Scientist: Which surface of the target, eukaryotic translation initiation factor 5A from Hexamitinae, does this nanobody cover? Here are the sequences, each numbered sequentially.

Target: MSASGDPSYPKAAGELGKGDYIVIQDKFPCKISEYSSSKTGKHGHAKASITAIDIFTGKKYEDSCPTSHNVNCPHVFTFNYQMTSYDDEYIQYIDDAGIEGEIQRPTFPEGLDTQLVEAFETAMNDSINIVITVQTAMGTCQVMSFRTDRN

Starting nanobody: QVQLVESGGGLVQAGGSLRLSCAASGFISINNLMGWYRQAPGKEREFVAAINYDGAMRYYADSVKGRFTISRDNAKNTVYLQMNSLKPEDTAVYYCAVMRYRGGGSTFEVDYWGQGTQVTVSS

In silico complex, binder last:
């Protein structure tokens, strides 16, 4: 496979910080919520202490490693789409290029799905668009948030 | 090396249904999508549908939305295209594709093509 098809890429733990992404247990794309490092000598034995939250499930992981240690980082893609409709299982959308699509209704964060559908129903009455934010990483894809956008 | 083998094409009357299958062999990254393109005689190959690895996200050309459904079975490394309410305009060779996102958007770059399967819709 081409290099652009790889699910992750290596990076030194010392180059990471809060808000960056890390792969936990070779499987889980996470966003770093807490990051600290401490030095214990002159020769780079600093250790990174990392708290990371799975992007798609919200599960918390804590890890530590030398700052010189390479960890895997996920390729994270973010898309913004105009929501056009929904059904029992899917949210329908259209992108800037005119490609129509659908994505399963989100299961995380708690309450997002309900808020999204309620916002969409309200928006239909008021000439307001709903723009969903979708992230994909390591083969998983989910609606992560949404915003209103006036015409 | 990735090989894609389409099946399920054939002749069907307008309003009818067909289900295409595409079995993949070889390694396919979880960052890849699988999907379908089609090519009618004398026309350029056009996008039909795509699905991401976990099946949560699906893309459709405007001309097929609501009539075609893409799905996949990762245990069998197979993608399916259920084609309902077929029209003569759907007549084409349908190609399975393995693709990736281009430039971080929903536009795709195809890494591997199948051999194609003929779908003919008669009126």
């Amino acid at each position: 496979m081409s290099a652009s098809g790889d699910p992750s890429y290596p990076k030194a733990a010392g180059e990471l910080g809060k808000g960056d992404y890390i792969v936990i247990q070779d499987k889980f794309p996470c966003k770093i919520s807490e990051y600290s490092s401490s030095k214990t000598g002159k020769h780079g034995h600093a250790k990174a202490s990392i708290t990371a939250i799975d992007i798609f499930t919200g599960k918390k992981y804590e890890d530590s490693c030398p700052t010189s240690h390479n960890v895997n980082c996920p390729h994270v893609f973010t898309f913004n789409y105009q929501m056009t409709s929904y059904d029992d299982e899917y949210i329908q959308y259209i992108d800037d290029a005119g490609i129509e699509g659908e994505i399963q209704r989100p299961t995380f964060p708690e309450g997002l799905d309900t808020q999204l559908v309620e916002a969409f129903e309200t928006a239909m009455n008021d000439s307001i668009n709903i723009v969903i934010t979708v992230q994909t990483a390591m083969g998983t894809c989910q609606v992560m948030s949404f915003r209103t956008d006036r015409n | 090396q990735v090989q894609l083998v389409e099946s399920g094409g054939g002749l069907v009357q307008a309003g009818g249904s067909l289900r295409l299958s595409c079995a993949a062999s070889g390694f396919i990254s979880i960052n890849n999508l699988m999907g379908w393109y089609r090519q009618a005689p004398g026309k350029e190959r056009e996008f039909v549908a795509a699905i991401n690895y976990d099946g949560a996200m699906r893309y459709y050309a405007d001309s097929v939305k609501g009539r075609f459904t893409i799905s996949r079975d990762n245990a069998k490394n197979t993608v399916y295209l259920q084609m309902n309410s077929l029209k003569p305009e759907d007549t084409a060779v349908y190609y399975c594709a393995v693709m990736r996102y281009r430039g971080g958007g929903s536009t795709f770059e195809v890494d591997y093509w199948g051999q194609g399967t003929q779908v003919t819709v008669s009126s």

Colleague: It covers strands and loops in the target's C-terminal half, plus the N-terminal tail. The binder's CDR1 meets the tail, CDR2 lies against target E100 to Q104 and G139 to C141, and CDR3 reaches target F79 and D95. All structures and binding effects here are predicted, and none is measured.

Scientist: Call the best design so far the parent. Mutated positions belong to the binder, and the residues they touch to the target. We begin with I to S at position 30, which packs against P7 and M138, and Y to W at 101, against F79 and T136. Is that predicted to be beneficial?

Colleague: Yes, and this becomes the parent. S30 only grazes the target, while W101 keeps its partners and adds C141. Binder N52 also reaches C141, and binder Y59 hydrogen-bonds to Y81. The broader ring may cover this patch better, though neither mutation is isolated.

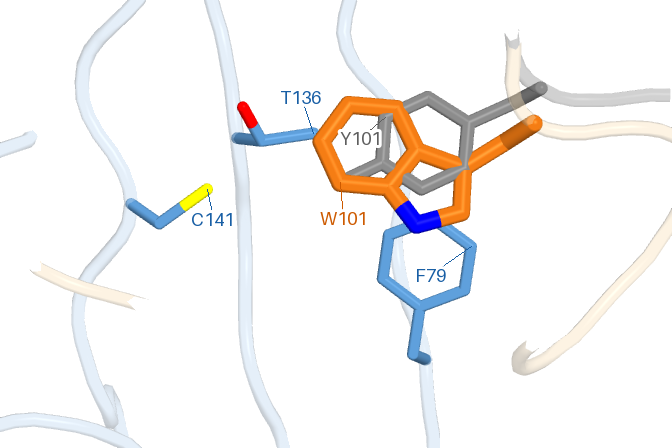
Y to W at 101 near target F79, T136 and C141, with the old side chain gray, the new orange and target residues blue. Each close-up shows one of several predicted models, with close polar atoms joined by dashes; the text counts only contacts that most of the models share.

Scientist: Next come S to T at 30, N to D at 52 and R to N at 58. N52 hydrogen-bonds to the G139 backbone; R58 contacts Y90 and forms a salt bridge with E102. What is the expected outcome?

Colleague: Binding is likely much impaired, with no reliable pose. N58 cannot supply the positive charge, and D52 brings negative charge to an already acidic surface; either could contribute.

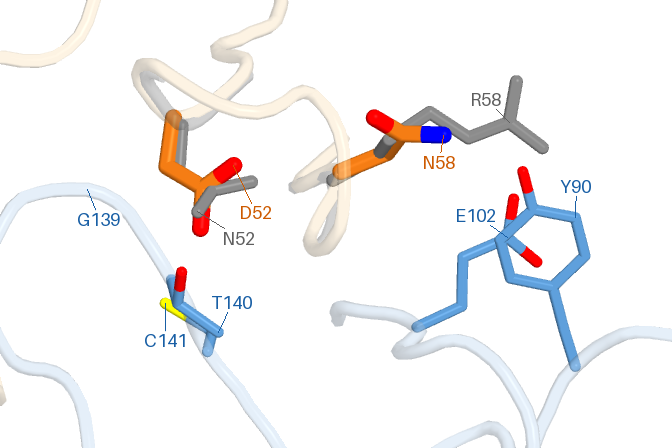
R to N at 58 and N to D at 52, overlaid on the parent's pose near target Y90, E102 and G139.

Scientist: Is Y to N at 53, with S to N at 106, a predicted improvement? Y53 rests on G139, and S106 hydrogen-bonds to D95.

Colleague: No, a large step backward. N53 still meets G139, but N106 touches D95 without hydrogen bonding. Serine's short hydroxyl may suit that carboxylate better.

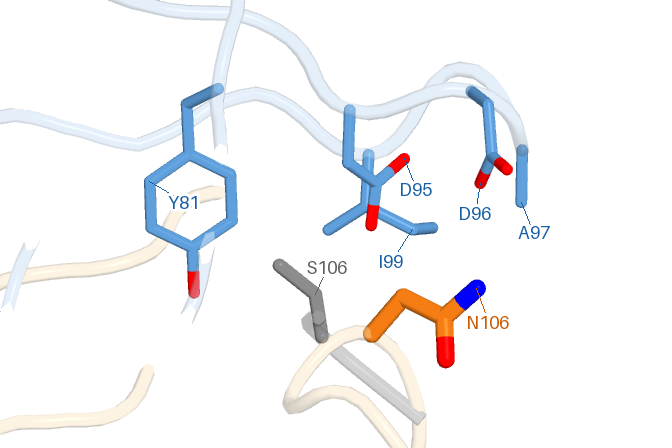
S to N at 106, near target D95, D96 and I99.

Scientist: Take A to L at 56, whose backbone pairs with Q104, and M to F at 57, nestled among Y81, Y93, I103, V134 and C141. Should that benefit binding?

Colleague: No, it is predicted to be highly detrimental, and no dependable pose emerges. A rigid ring may fit that hydrophobic pocket poorly, or leucine may disturb the backbone pairing.

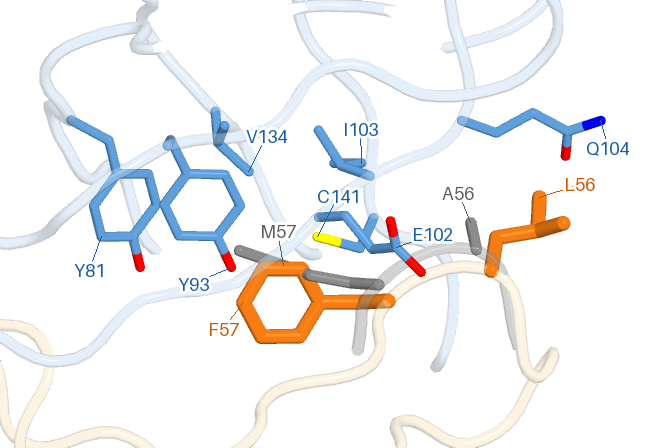
M to F at 57 and A to L at 56, near target Y93, I103 and Q104.

Scientist: What is expected from Y to Q at 53, on G139, and A to M at 56, against Q104?

Colleague: Likely weaker binding than the parent's. Both keep their contacts, but binder N52 and W101 lose C141. The loops may shift slightly, though the local contacts explain little.

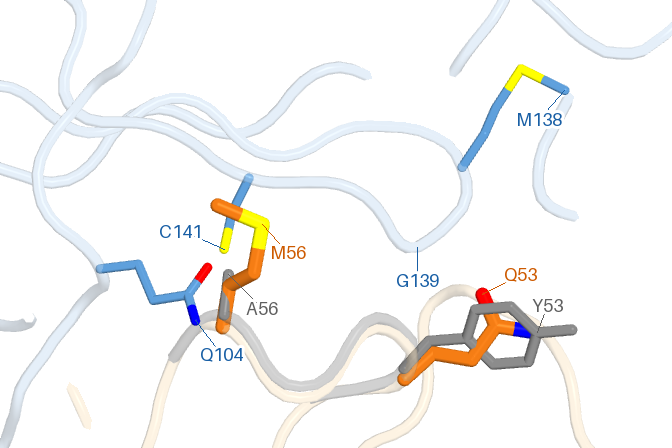
A to M at 56 and Y to Q at 53, near target Q104 and G139.

Scientist: This round has S to T at 29, which hydrogen-bonds to the G5 backbone, and G to R at 105, which brushes F79, Y81 and D95. An improvement?

Colleague: No, a predicted step backward. T29 keeps the bond and adds packing, but R105 merely skims F79, and binder A56 loses its packing on Q104. Arginine finds no acidic partner, so it may add bulk for no return.

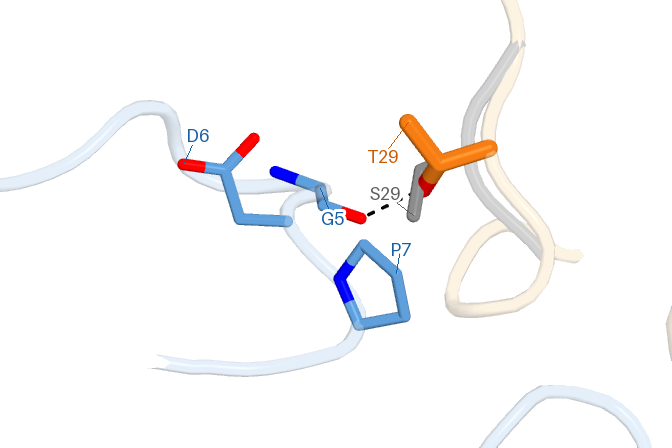
S to T at 29, near target G5, D6 and P7.

Scientist: Would G to Q at 55 and G to Y at 104 be beneficial? Those glycines lightly touch Y90 and F79, respectively.

Colleague: No, the prediction is strongly detrimental, without a trustworthy pose. Glycine permits tight turns, so these loops may need its flexibility or small size.

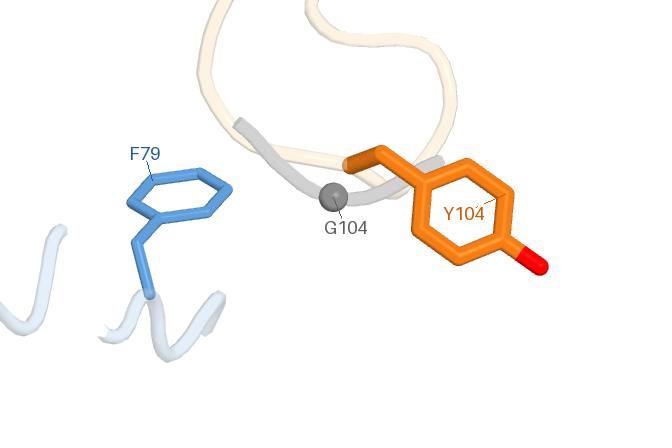
G to Y at 104, near target F79.

Scientist: Give me the expected outcome of S to Y at 30, at the edge of P7 and M138, and R to S at 58, against Y90 and E102.

Colleague: Likely far poorer binding, and the pose is uncertain. Serine cannot form the salt bridge to E102, and tyrosine might crowd the M138 loop.

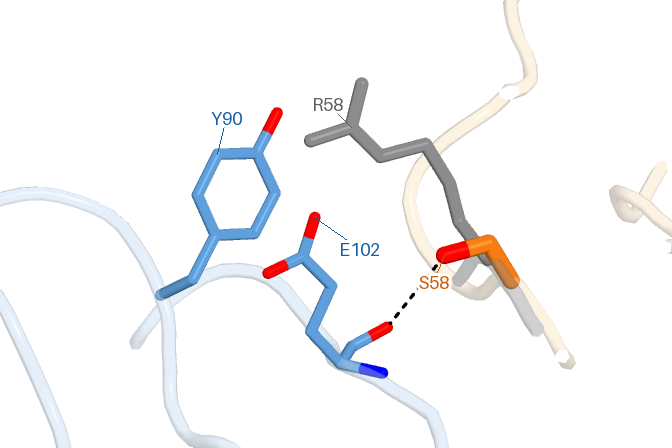
R to S at 58, near target Y90 and E102.

Scientist: Consider M to L at 57, in its hydrophobic pocket, R to A at 102, which has no steady contact, and G to S at 104, near F79. Does that improve on the parent?

Colleague: Yes, a predicted improvement, and all are carried forward. L57 keeps Y93, I103 and C141 but leaves Y81 and V134; A102 and S104 add no contacts. Binder S30 gains a hydrogen bond to the M138 backbone, and binder A56 meets C141 as N52 and W101 lose it. Less flexible leucine may settle into the pocket more easily, but the credit cannot be assigned.

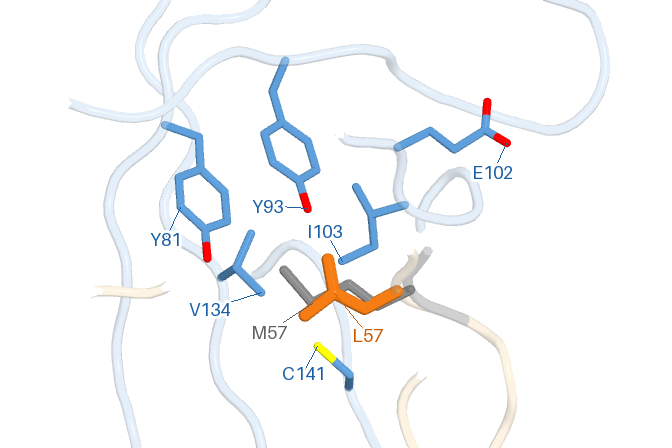
M to L at 57, near target Y93, I103 and C141.

Scientist: Now N to M at 52, currently just brushing G139 to C141; Y to L at 59, which bonds to Y81 and packs on I99; and G to I at 105, near F79. Beneficial?

Colleague: No, severely detrimental in the prediction. M52 packs against T136, G139 and C141, L59 against Y93 and I99, and I105 against F79, Y81 and D95. However, the Y81 bond goes and binder W101 loses T136. The added hydrophobic bulk may displace better contacts.

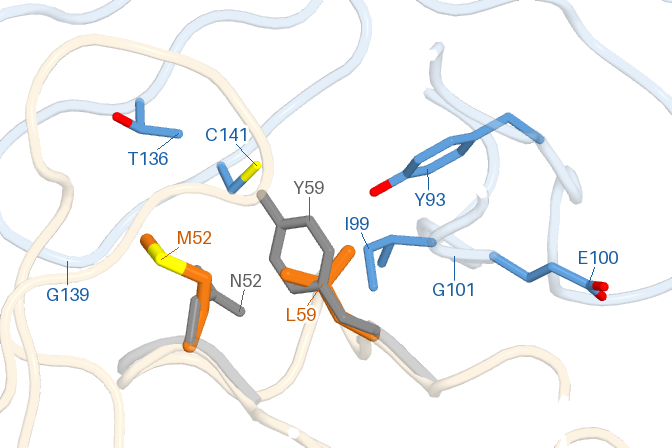
Y to L at 59 and N to M at 52, near target Y93, I99, T136 and C141.

Scientist: What should we expect from A to I at 56, against Q104 and C141, and S to G at 106, bonded to D95?

Colleague: Binding is likely greatly weakened, with no convincing pose. Glycine removes the hydroxyl, and branched isoleucine may hinder backbone pairing with Q104.

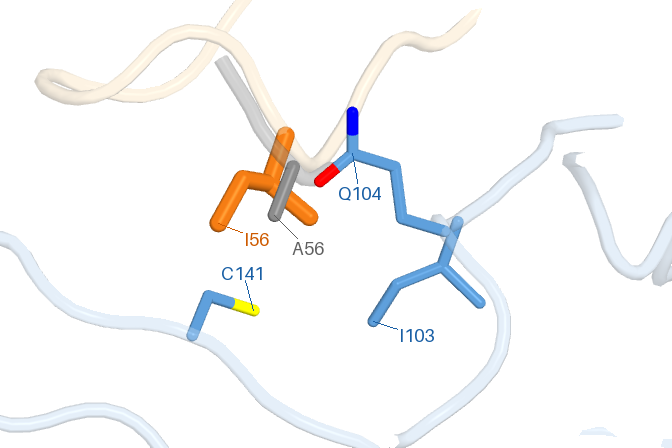
A to I at 56, near target I103, Q104 and C141.

Scientist: Is S to Q at 29, with Y to R at 59, an improvement? S29 bonds to the G5 backbone, and Y59 contacts Y81 and I99.

Colleague: Yes, a predicted improvement, giving a new parent. Q29 packs on G5 and D6 and hydrogen-bonds to both the backbone and side chain of D6. R59 keeps I99 but not Y81, and binder R58 and Y60 lose backbone bonds to Y93 and E100. Glutamine's reach may compensate, or arginine may suit the acidic surroundings.

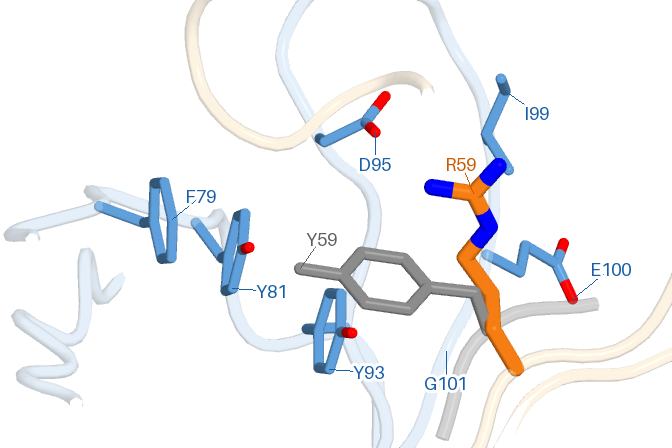
Y to R at 59, near target Y81, D95 and I99.

Scientist: Is there a benefit from R to V at 58, which engages Y90 and E102, and S to Y at 106, now bonded to D95 and D96?

Colleague: No, a large predicted loss. V58 keeps the backbone pairing with E102 but loses the salt bridge and Y90. Y106 bonds to the N80 backbone and packs on Y81 and D95, apparently a poor exchange for hydrogen bonds to the aspartates.

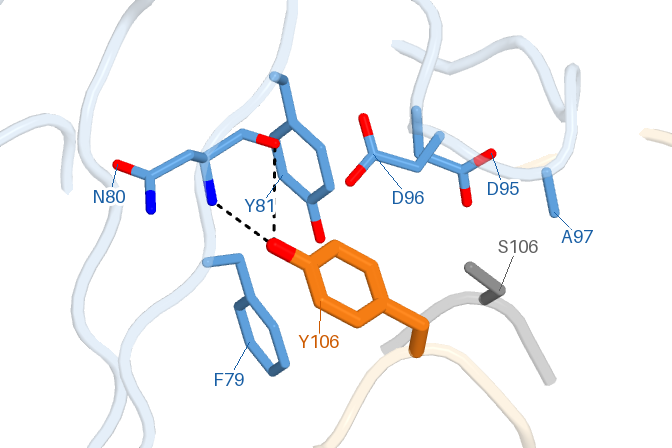
S to Y at 106, near target N80, Y81, D95 and D96.

Scientist: What is the outlook for Q to N at 29, bonded to D6, and G to K at 105, beside F79, Y81 and D95?

Colleague: Binding is likely impaired. N29 bonds to the G5 backbone and touches P7 instead, K105 only grazes F79, and binder N31 loses its bond to M138. Asparagine may be too short to hold D6.

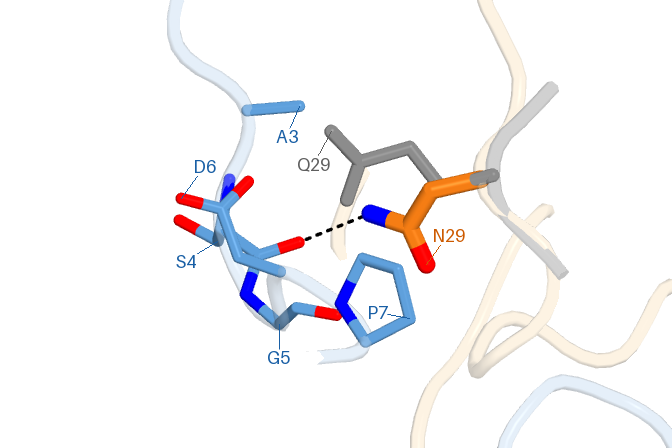
Q to N at 29, near target G5, D6 and P7.

Scientist: Does G to Q at 55, near Y90 and Q104, with G to F at 105, near F79, improve things?

Colleague: No, a major predicted setback. Q55 scarcely meets Q104, F105 makes no lasting contact, and the binder's CDR1 loses contacts with M138. Replacing the glycines may reshape the loops.

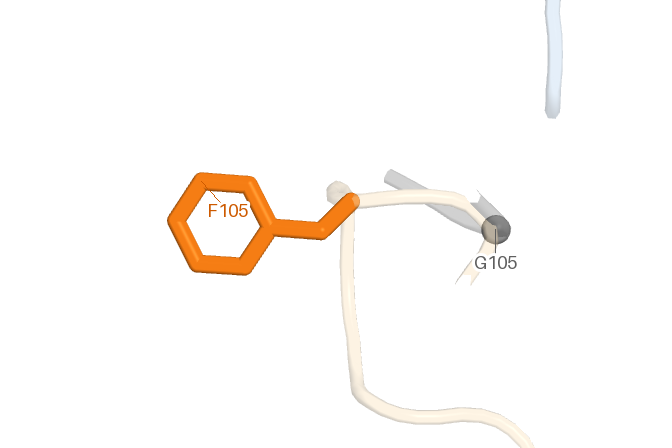
G to F at 105, with the parent overlaid on the new pose and no target residue close enough to draw.

Scientist: Would S to G at 30 and G to L at 55 help? S30 now packs on M138 and pairs backbones with G139; G55 skims Y90 and Q104.

Colleague: No, they are predicted to hurt considerably. G30 largely lets go of both partners, and L55 gains nothing. Glycine may loosen CDR1, while leucine may strain the CDR2 turn.

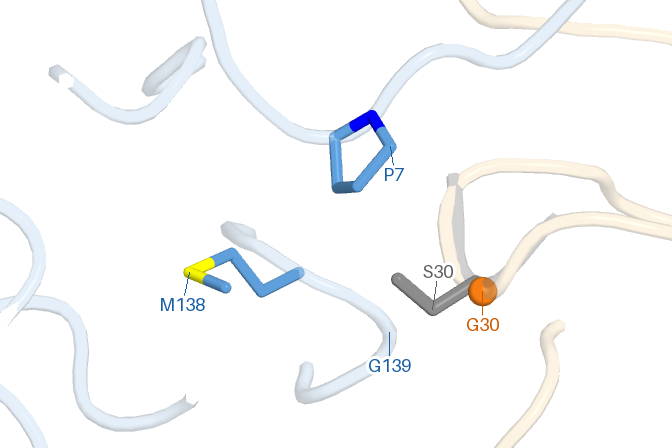
S to G at 30, near target P7, M138 and G139.

Scientist: What do you expect of N to Y at 52, bonded to G139, and D to A at 54, which hydrogen-bonds to the G139 and C141 backbones?

Colleague: Likely much weaker binding. Y52 keeps the bond and packs broadly, including on T136 and C141, but A54 loses steady contact. The extra packing apparently cannot replace aspartate's hold on the backbone.

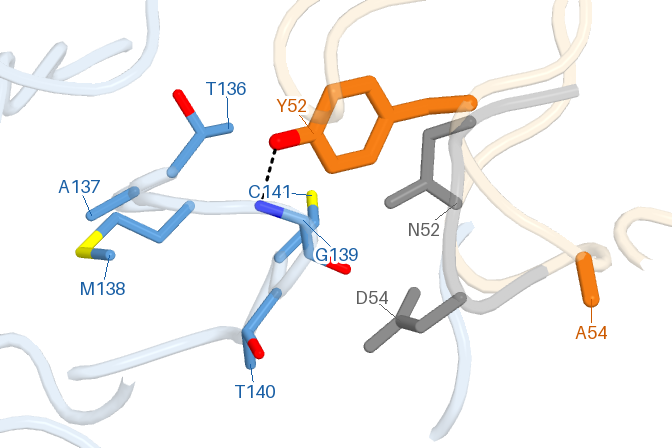
N to Y at 52 and D to A at 54, near target T136 and G139 to C141.

Scientist: Which design is best overall?

Colleague: The parent carrying Q29, S30, L57, R59, W101, A102 and S104. It is predicted to bind far better than the start, with a confidently modelled interface.

Final nanobody: QVQLVESGGGLVQAGGSLRLSCAASGFIQSNNLMGWYRQAPGKEREFVAAINYDGALRRYADSVKGRFTISRDNAKNTVYLQMNSLKPEDTAVYYCAVMRWAGSGSTFEVDYWGQGTQVTVSS

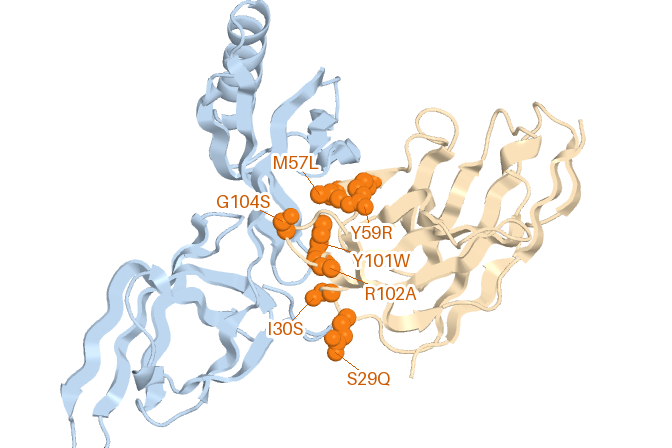
The final complex, with the target pale blue, the binder pale orange and side chains differing from the start as orange spheres.

Scientist: So what does this target want from a binder?

Colleague: Since the mutations come in groups, each preference is an inference. The predictions favor an interface centered on CDR2: N52 and D54 hydrogen-bonding to the target backbone around G139, small A56 pairing with Q104, aliphatic L57 against Y93 and I103, and positive R58 against E102. Around it, they favor a long polar Q29 for target D6, small S30 beside M138, aromatic W101 over F79 and T136, and the S106 hydroxyl for D95 and D96. They disfavor replacing binder G55, G105 or Y53, enlarging A56, removing the charge at 58, and trading hydrogen bonds for bulk.